# Mutations in a minibinder against catechol 2,3-dioxygenase

The target is a bacterial catechol 2,3-dioxygenase.

Target sequence: MDLKLHHVNYSTKNVKALSDFYKSLFNLTPAHAGAHTQIVSQGYDGQVEFLTDGTTEFHIAPQDLGVAFRTKQSLNPLDRGHIAFRTDDIEAFKTMLNEKGIQFADYGVWAVGGWYQIFLQDPDGTIIEVHQVDYKEAG

Starting binder sequence: DELKEIFEDFLEILKDILEYFEDDDVDDELIEVFKEFAEEFEEAIDKGEMTRDKFDEIVDKVEDVLENYEDLQFVRFNFKNFVDKLEGDMDYLQ

In silico complex, binder last:
């Protein structure tokens, strides 16, 4: 399986202020006009600003301290943010985590259309997303 | 100040848990107990009694209550994870 750093998520109480900060100092622009379709009906309806520097995406998201409660999940990816890796084989990655005894929160296709998302913690408690795009829910 | 923001975030966690309990129609006694936790903590903020002892007291009460609810351990884990972050924030201020 292939793994690449894809984005950082900044979960914030003030999306506009933080987005303007990064746009102003780091020349970030909107990522892929219309490329990301948010799913807002599965426990998180915050309007995310998807930004990029041309290589890496920066997701400026409204903080939501209750989202893990509403989704009945053990980890909250929108309390202080997370880093995210993209894989071509999320099922192989989950299998590896199980073999290593590493716990993870299995969100499935959740906040972004076609993305199968899981979340785990590093030893310091930093939240890490791992996702596969173009995931076919019927399979 | 920064300490007040930490305490307000903790109060928000208590209220978010309470809202989930009310929406999911959990045990009425649990709902009543969490209402008391949120009210007690909010009163402490209003009186300017934002102390580590008060924070620890409410954390202990929440953990004690949730420990026995097998179906709510995901709530307990989320609560503990965020409390650990708030404790780190308070330690940084010292």
């Amino acid at each position: 399986m292939d793994l690449k750093l894809h984005h950082v998520n900044y979960s914030t109480k003030n999306v506009k202020a933080l987005s303007d900060f990064y746009k102003s100092l780091f020349n970030l622009t909107p990522a892929h006009a219309g490329a990301h379709t948010q799913i807002v009906s599965q426990g998180y309806d915050g309007q995310v600003e998807f930004l990029t520097d041309g290589t890496t995406e920066f997701h400026i998201a409204p903080q939501d301290l209750g989202v893990a409660f509403r989704t009945k999940q053990s980890l909250n990816p929108l309390d202080r943010g997370h880093i995210a890796f993209r894989t071509d084989d999320i099922e192989a990655f989950k299998t590896m985590l199980n073999e290593k005894g590493i716990q993870f929160a299995d969100y499935g296709v959740w906040a972004v259309g076609g993305w199968y998302q899981i979340f785990l913690q590093d030893p310091d408690g930093t939240i890490i997303e791992v996702h596969q795009v173009d995931y076919k829910e019927a399979g | 100040d920064e300490l007040k923001e930490i305490f307000e975030d903790f109060l928000e966690i208590l209220k978010d848990i309470l809202e989930y309990f009310e929406d999911d129609d959990v045990d009425d006694e649990l709902i009543e107990v969490f209402k008391e936790f949120a009210e007690e903590f909010e009163e402490a903020i209003d009186k300017g009694e934002m102390t580590r002892d008060k924070f620890d007291e409410i954390v202990d009460k929440v953990e004690d209550v949730l420990e026995n609810y097998e179906d709510l351990q995901f709530v307990r884990f989320n609560f503990k994870n965020f409390v650990d972050k708030l404790e780190g924030d308070m330690d940084y201020l010292q």

All structures and outcomes described here are computed predictions, and none is an experimental measurement.

## Round 1: I17L and N78A

The binder mutations I17L, in helix 1, and N78A, in helix 4, are together expected to help. L17 rests against target F69, as the isoleucine does. A78 retains the asparagine's contacts with target F69 and S74 but gives up its hydrogen bond to the backbone of target Q73.

Nearby, binder D9 reaches target L65, I13 reaches target F69, and N81 gains a backbone hydrogen bond to target R80, while binder E12 and D16 lose packing contacts. A smaller residue at 78 may let the helices settle more favorably, although neither mutation is tested alone. Both are carried forward in the running best.

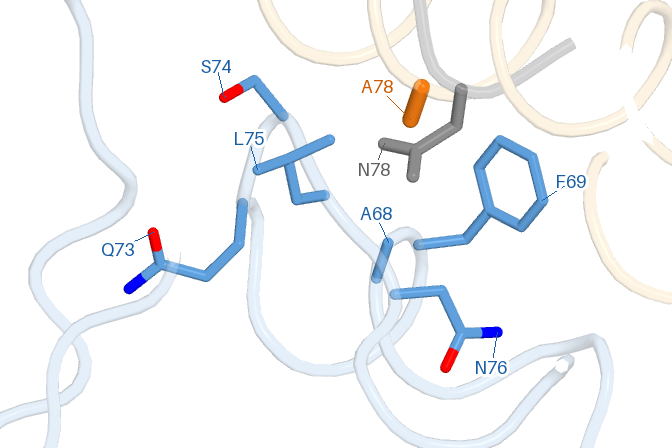
Binder mutation N78A near target F69, Q73 and S74, with the old side chain in gray, the new one in orange and target residues in blue. Throughout, dashed lines are the polar contacts of just the one model drawn; only those that persist from model to model count as bonds in the text.

## Round 2: F79A

With F79A in helix 4, the binder is predicted to bind far worse than the running best. Binder F79 lies against target F69, and with alanine in its place no reliable bound arrangement emerges. A methyl group probably cannot fill the space of the ring, which may also support the binder's own fold. F79 stays.

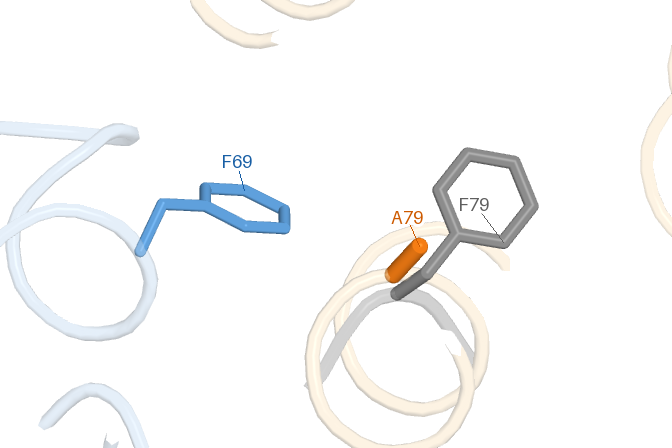
Binder mutation F79A beside target F69.

## Round 3: Y20H

Y20H, in binder helix 1, ranks far lower. The tyrosine sits against target F69 and R70 and hydrogen bonds to R70, whereas histidine only grazes target F69 and K72. Binder N81 also trades a hydrogen bond to target R80 for one to the backbone of target S74. The shorter, more polar ring appears unable to cover the same surface, and the running best keeps Y20.

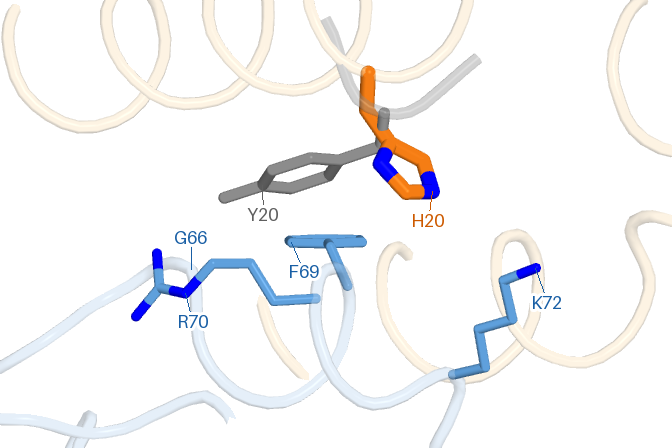
Binder mutation Y20H with target G66, F69, R70 and K72.

## Round 4: F79R and K85A

Combining F79R and K85A in helix 4 is expected to give a much weaker binder. In the running best, F79 touches target F69 and K85 lies along target D79 and R80; the variant cannot be placed on the target with confidence. Arginine brings charge into an aromatic contact, and alanine removes most of the lysine's reach. Round 2 suggests that losing F79 could be enough, so the cost of K85A is unknown. Neither is kept.

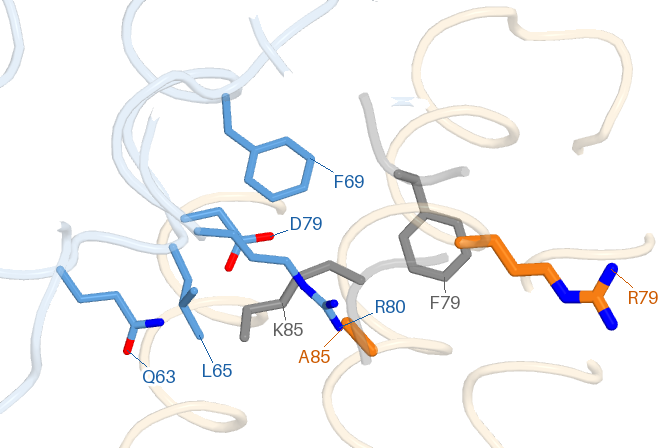
Binder mutations F79R and K85A with target L65, F69, D79 and R80.

## Round 5: I13Y and F82Y

The design carrying I13Y in helix 1 and F82Y in helix 4 is predicted to bind worse. Y13 meets target L65 and F69, as isoleucine does, and Y82 adds target D79 to the phenylalanine's contact with L65.

Salt bridges form from binder E12 to target K13 and from binder K85 to target D79. In exchange, binder E5, D9 and A78 lose contact with target K13, L65 and F69, respectively. The added bulk may shift the helices, but these mixed changes do not clearly explain the outcome. The running best is unchanged.

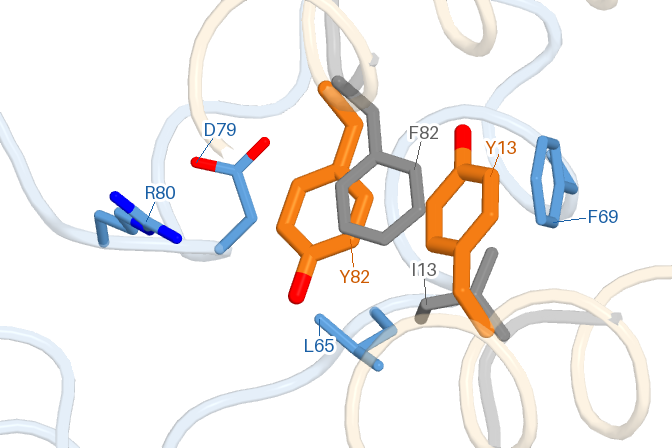
Binder mutations I13Y and F82Y near target L65, F69 and D79, with the old binder superimposed on the new pose.

## Round 6: V75L and A78R

V75L and A78R, both in binder helix 4, are expected to hurt greatly. V75 and A78 each touch target F69 in the running best, and A78 also meets target S74. With both enlarged, the prediction yields no dependable complex. Crowding around the target ring is plausible, particularly from arginine, but the effects are not separated. Both mutations are discarded.

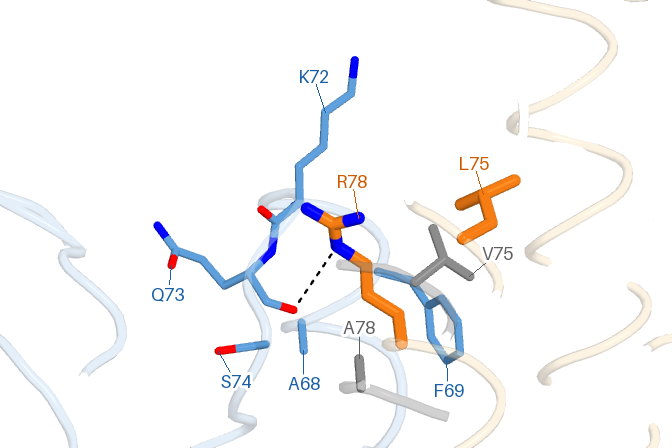
Binder mutations V75L and A78R with target F69, K72, Q73 and S74.

## Round 7: F77L

F77L, in binder helix 4, ranks about level with the running best. Phenylalanine only brushes target S74, and leucine makes fuller contact with it. Closer hydrophobic packing against this small polar residue seems to offer little, and the aromatic ring appears dispensable. The mutation is not carried forward.

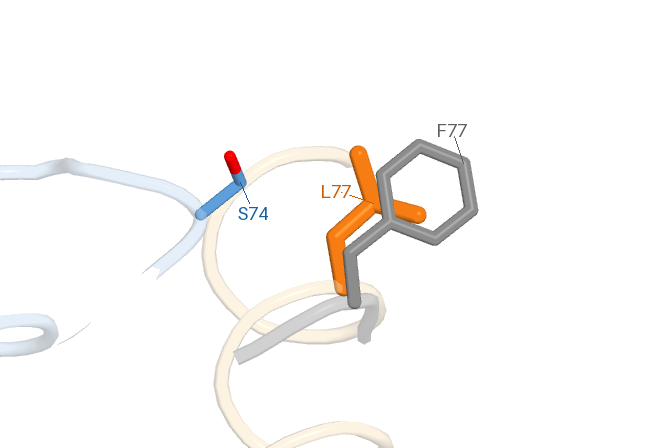
Binder mutation F77L beside target S74.

## Round 8: F79D

The helix 4 mutation F79D is expected to make a far weaker binder. It removes the ring that meets target F69, and the position of the binder becomes uncertain. Aspartate is short and costly to shield from water, so it is a poor substitute in a nonpolar setting. Together with F79A, this points to a need for hydrophobic bulk at binder position 79, which remains phenylalanine.

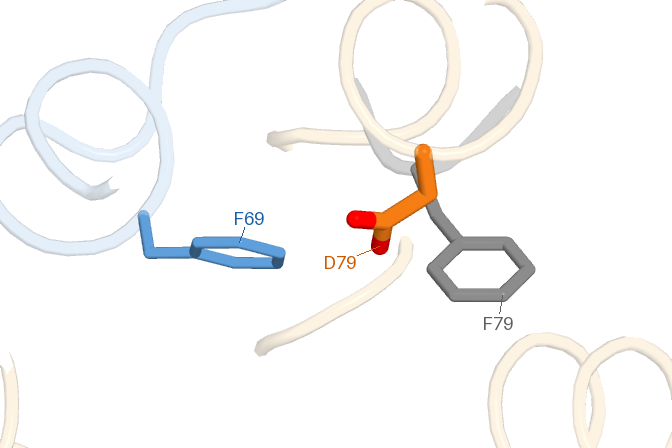
Binder mutation F79D beside target F69.

## Round 9: D9W and N81W

Introducing D9W in helix 1 and N81W in helix 4 makes the binder rank far lower. In the running best, D9 forms a salt bridge with target K13 and touches L65, while N81 hydrogen bonds to target R80 and Q121. The variant has no trustworthy binding geometry. Lost polar contacts, the bulk of the indole rings or both could be responsible, and the pair is dropped.

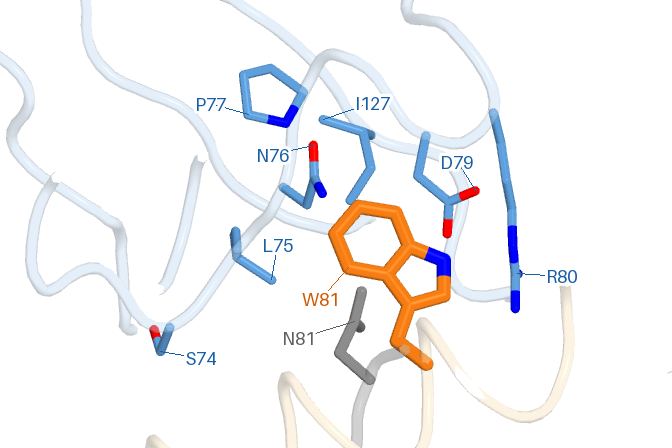
Binder mutation N81W with target S74, L75, R80 and I127.

## Round 10: D24M and K85H

With D24M in helix 1 and K85H in helix 4, the design is predicted to bind much worse. Binder D24 pairs with target K72, an ionic contact that methionine cannot make. Histidine is shorter and less flexible than K85, which runs alongside target D79 and R80. No convincing complex is available to show which change matters more, and neither is retained.

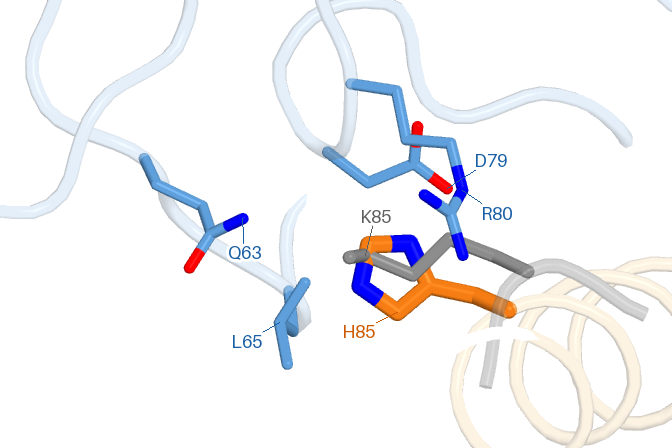
Binder mutation K85H with target Q63, L65, D79 and R80.

## Round 11: F82Q

F82Q, in helix 4, is expected to give a stronger binder. The phenylalanine makes a nonpolar contact with target L65. Glutamine instead hydrogen bonds to the backbone of L65 and to target N76, and fits against target N76 and D79. Its amide can both donate and accept hydrogen bonds, so it probably satisfies polar groups that a phenyl ring can only cover.

Elsewhere, binder E12 regains target L65, and binder D16 hydrogen bonds to the backbone of target G66 while approaching the like charge of target D64. Binder E5 loses its salt bridge with target K13, and N81 its hydrogen bonding to target R80. F82Q joins the running best.

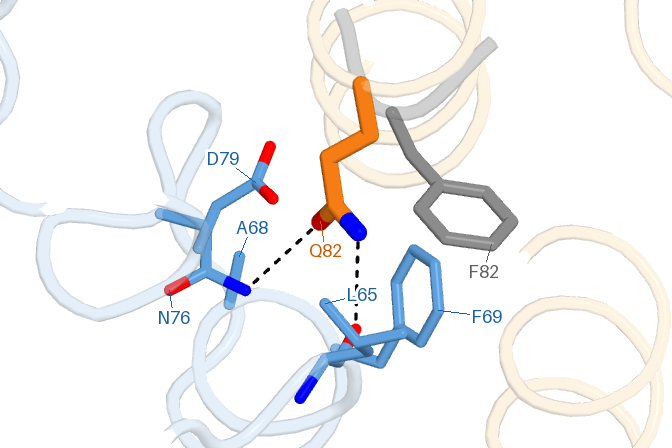
Binder mutation F82Q with target L65, N76 and D79.

## Round 12: D89R

D89R, in binder helix 4, is expected to hurt severely. The aspartate forms a salt bridge with target R80, and arginine puts a positive charge next to that same residue. Turning attraction into repulsion is the likely cause, since no other contact change accompanies it. The running best retains D89.

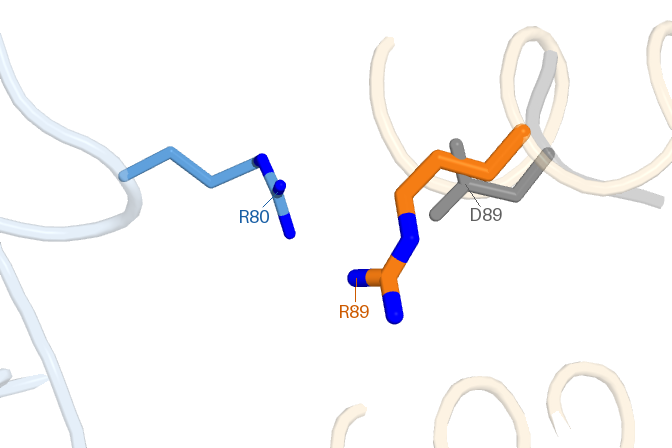
Binder mutation D89R beside target R80.

## Round 13: D16S and F77Q

The binder with D16S in helix 1 and F77Q in helix 4 ranks higher. S16 still touches target F69 but lacks the aspartate's packing and backbone hydrogen bond with target G66. It also removes a negative charge from beside target D64. Q77 contacts target S74, as F77 does in the running best.

Relief of repulsion may outweigh the lost hydrogen bond, and the tolerance of position 77 in round 7 fits that reading. However, glutamine could also suit the polar surroundings, so the credit cannot be assigned. Both mutations are carried forward.

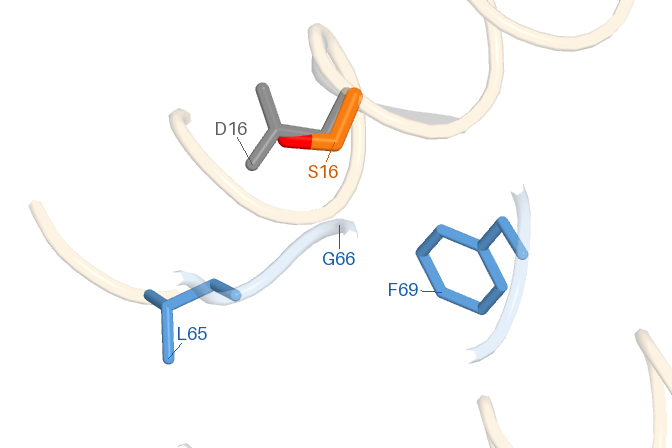
Binder mutation D16S with target L65, G66 and F69.

## Round 14: A78N and Q82I

A78N and Q82I, in helix 4, yield a design that is predicted to bind far worse. The restored N78 keeps target F69 and S74, adds target A68 and forms a main-chain hydrogen bond with S74. I82 loses the glutamine's hydrogen bonds to target L65 and N76 and makes only marginal contact there.

Binder K85 gains a salt bridge with target D79, yet the added contacts do not compensate. Loss of the Q82 amide is a likely cause given round 11, though the larger residue at 78 may contribute. A78 and Q82 remain.

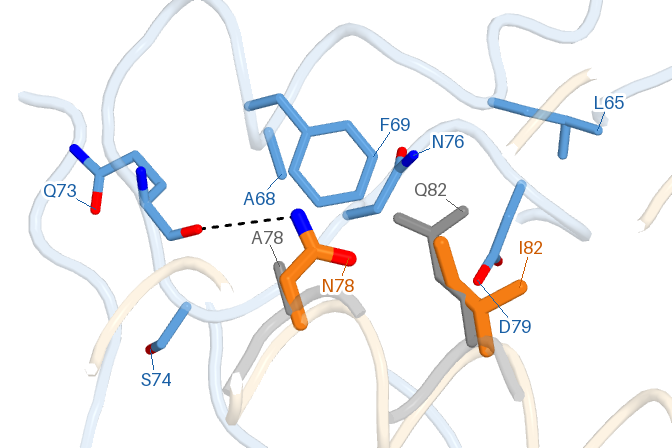
Binder mutations A78N and Q82I with target L65, A68, F69, S74 and N76.

## Round 15: N81W and K85D

Pairing N81W with K85D in helix 4 is expected to produce a weaker binder. N81 now only skims the target, whereas tryptophan spreads over target L75, Q121, G125 and I127. D85 keeps the lysine's contact with target R80 and adds a salt bridge and a backbone hydrogen bond to it, but also sits near the negative charge of target D79.

That repulsion, or the cost of accommodating tryptophan, may cancel the gains. The contacts alone do not settle the cause, and neither mutation is adopted.

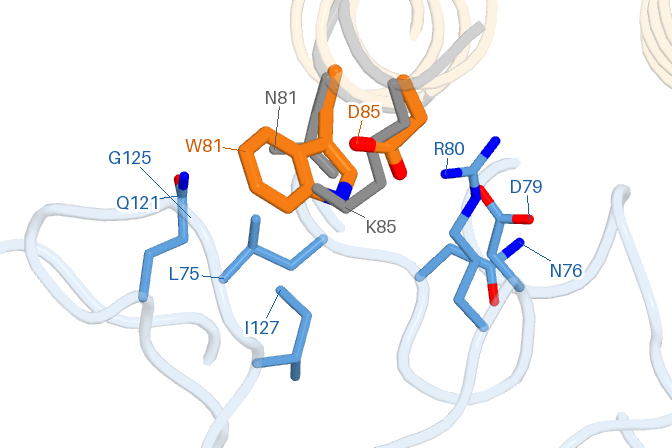
Binder mutations N81W and K85D with target L75, D79, R80, Q121 and I127.

## Round 16: A78R and F79G

A78R and F79G, adjacent in binder helix 4, rank far lower. In the running best, A78 fits against target F69 and S74, while F79 now touches F69 only lightly. The variant finds no well-defined placement. Arginine may crowd the interface, and glycine both removes the ring and tends to destabilize helices. This agrees with earlier rounds at both positions without separating them, and both mutations are rejected.

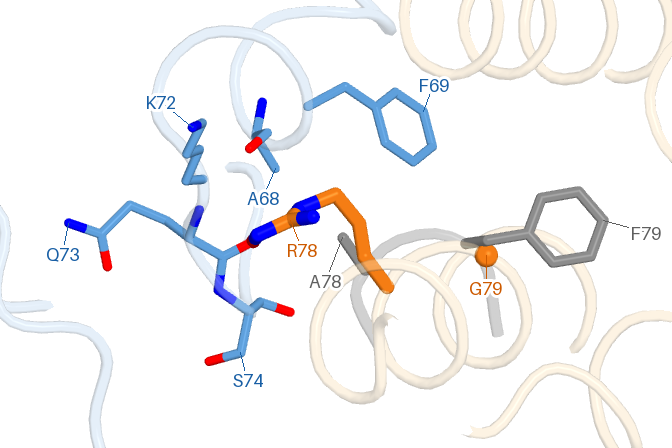
Binder mutations A78R and F79G with target A68, F69 and S74.

## Final design: D16S, I17L, F77Q, N78A and F82Q

The best design overall is the one from round 13, which is predicted to bind far better than the start and has a confidently modelled interface.

Final binder sequence: DELKEIFEDFLEILKSLLEYFEDDDVDDELIEVFKEFAEEFEEAIDKGEMTRDKFDEIVDKVEDVLENYEDLQFVRQAFKNQVDKLEGDMDYLQ

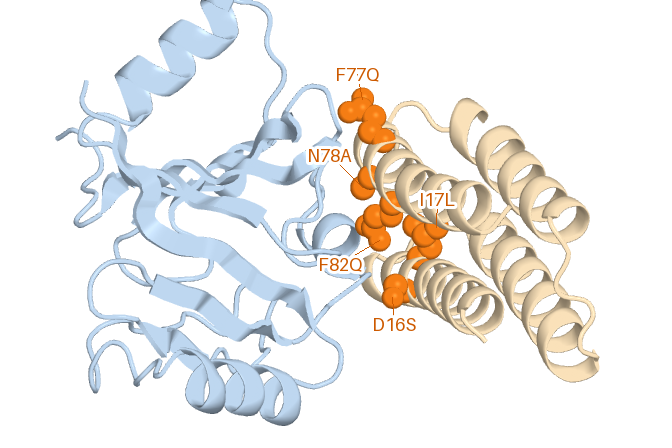
The final complex, with the target in pale blue, the binder in pale orange and side chains that differ from the start as orange spheres.

The predictions favor a close nonpolar fit around target F69 and L65, supplied mainly by binder I13, L17, Y20, V75 and A78. Tyrosine is preferred to histidine at binder position 20. Position 78 appears to suit a small side chain, although it is only ever changed alongside another. Binder F79 is best retained despite its light final contact, perhaps because it supports the fold: every design that replaces it ranks far lower.

Around this center, the predictions favor well-matched polar groups. These are glutamine at binder position 82, hydrogen bonding to target N76 and the L65 backbone, and aspartate at 89, facing target R80. Binder D9 and D24 likewise pair with target K13 and K72. Support for them, for a small neutral residue at 16 and for lysine at 85 comes only from paired mutations. Position 77 is comparatively permissive.

The changes to avoid, according to these predictions, are stripping the binder's ring at 79, placing a positive charge at 89 and, less certainly, putting acidic residues beside target D64 or D79. Added bulk is also disfavored in the combinations tried at binder positions 9, 13, 75, 78 and 81, even where it creates new contacts.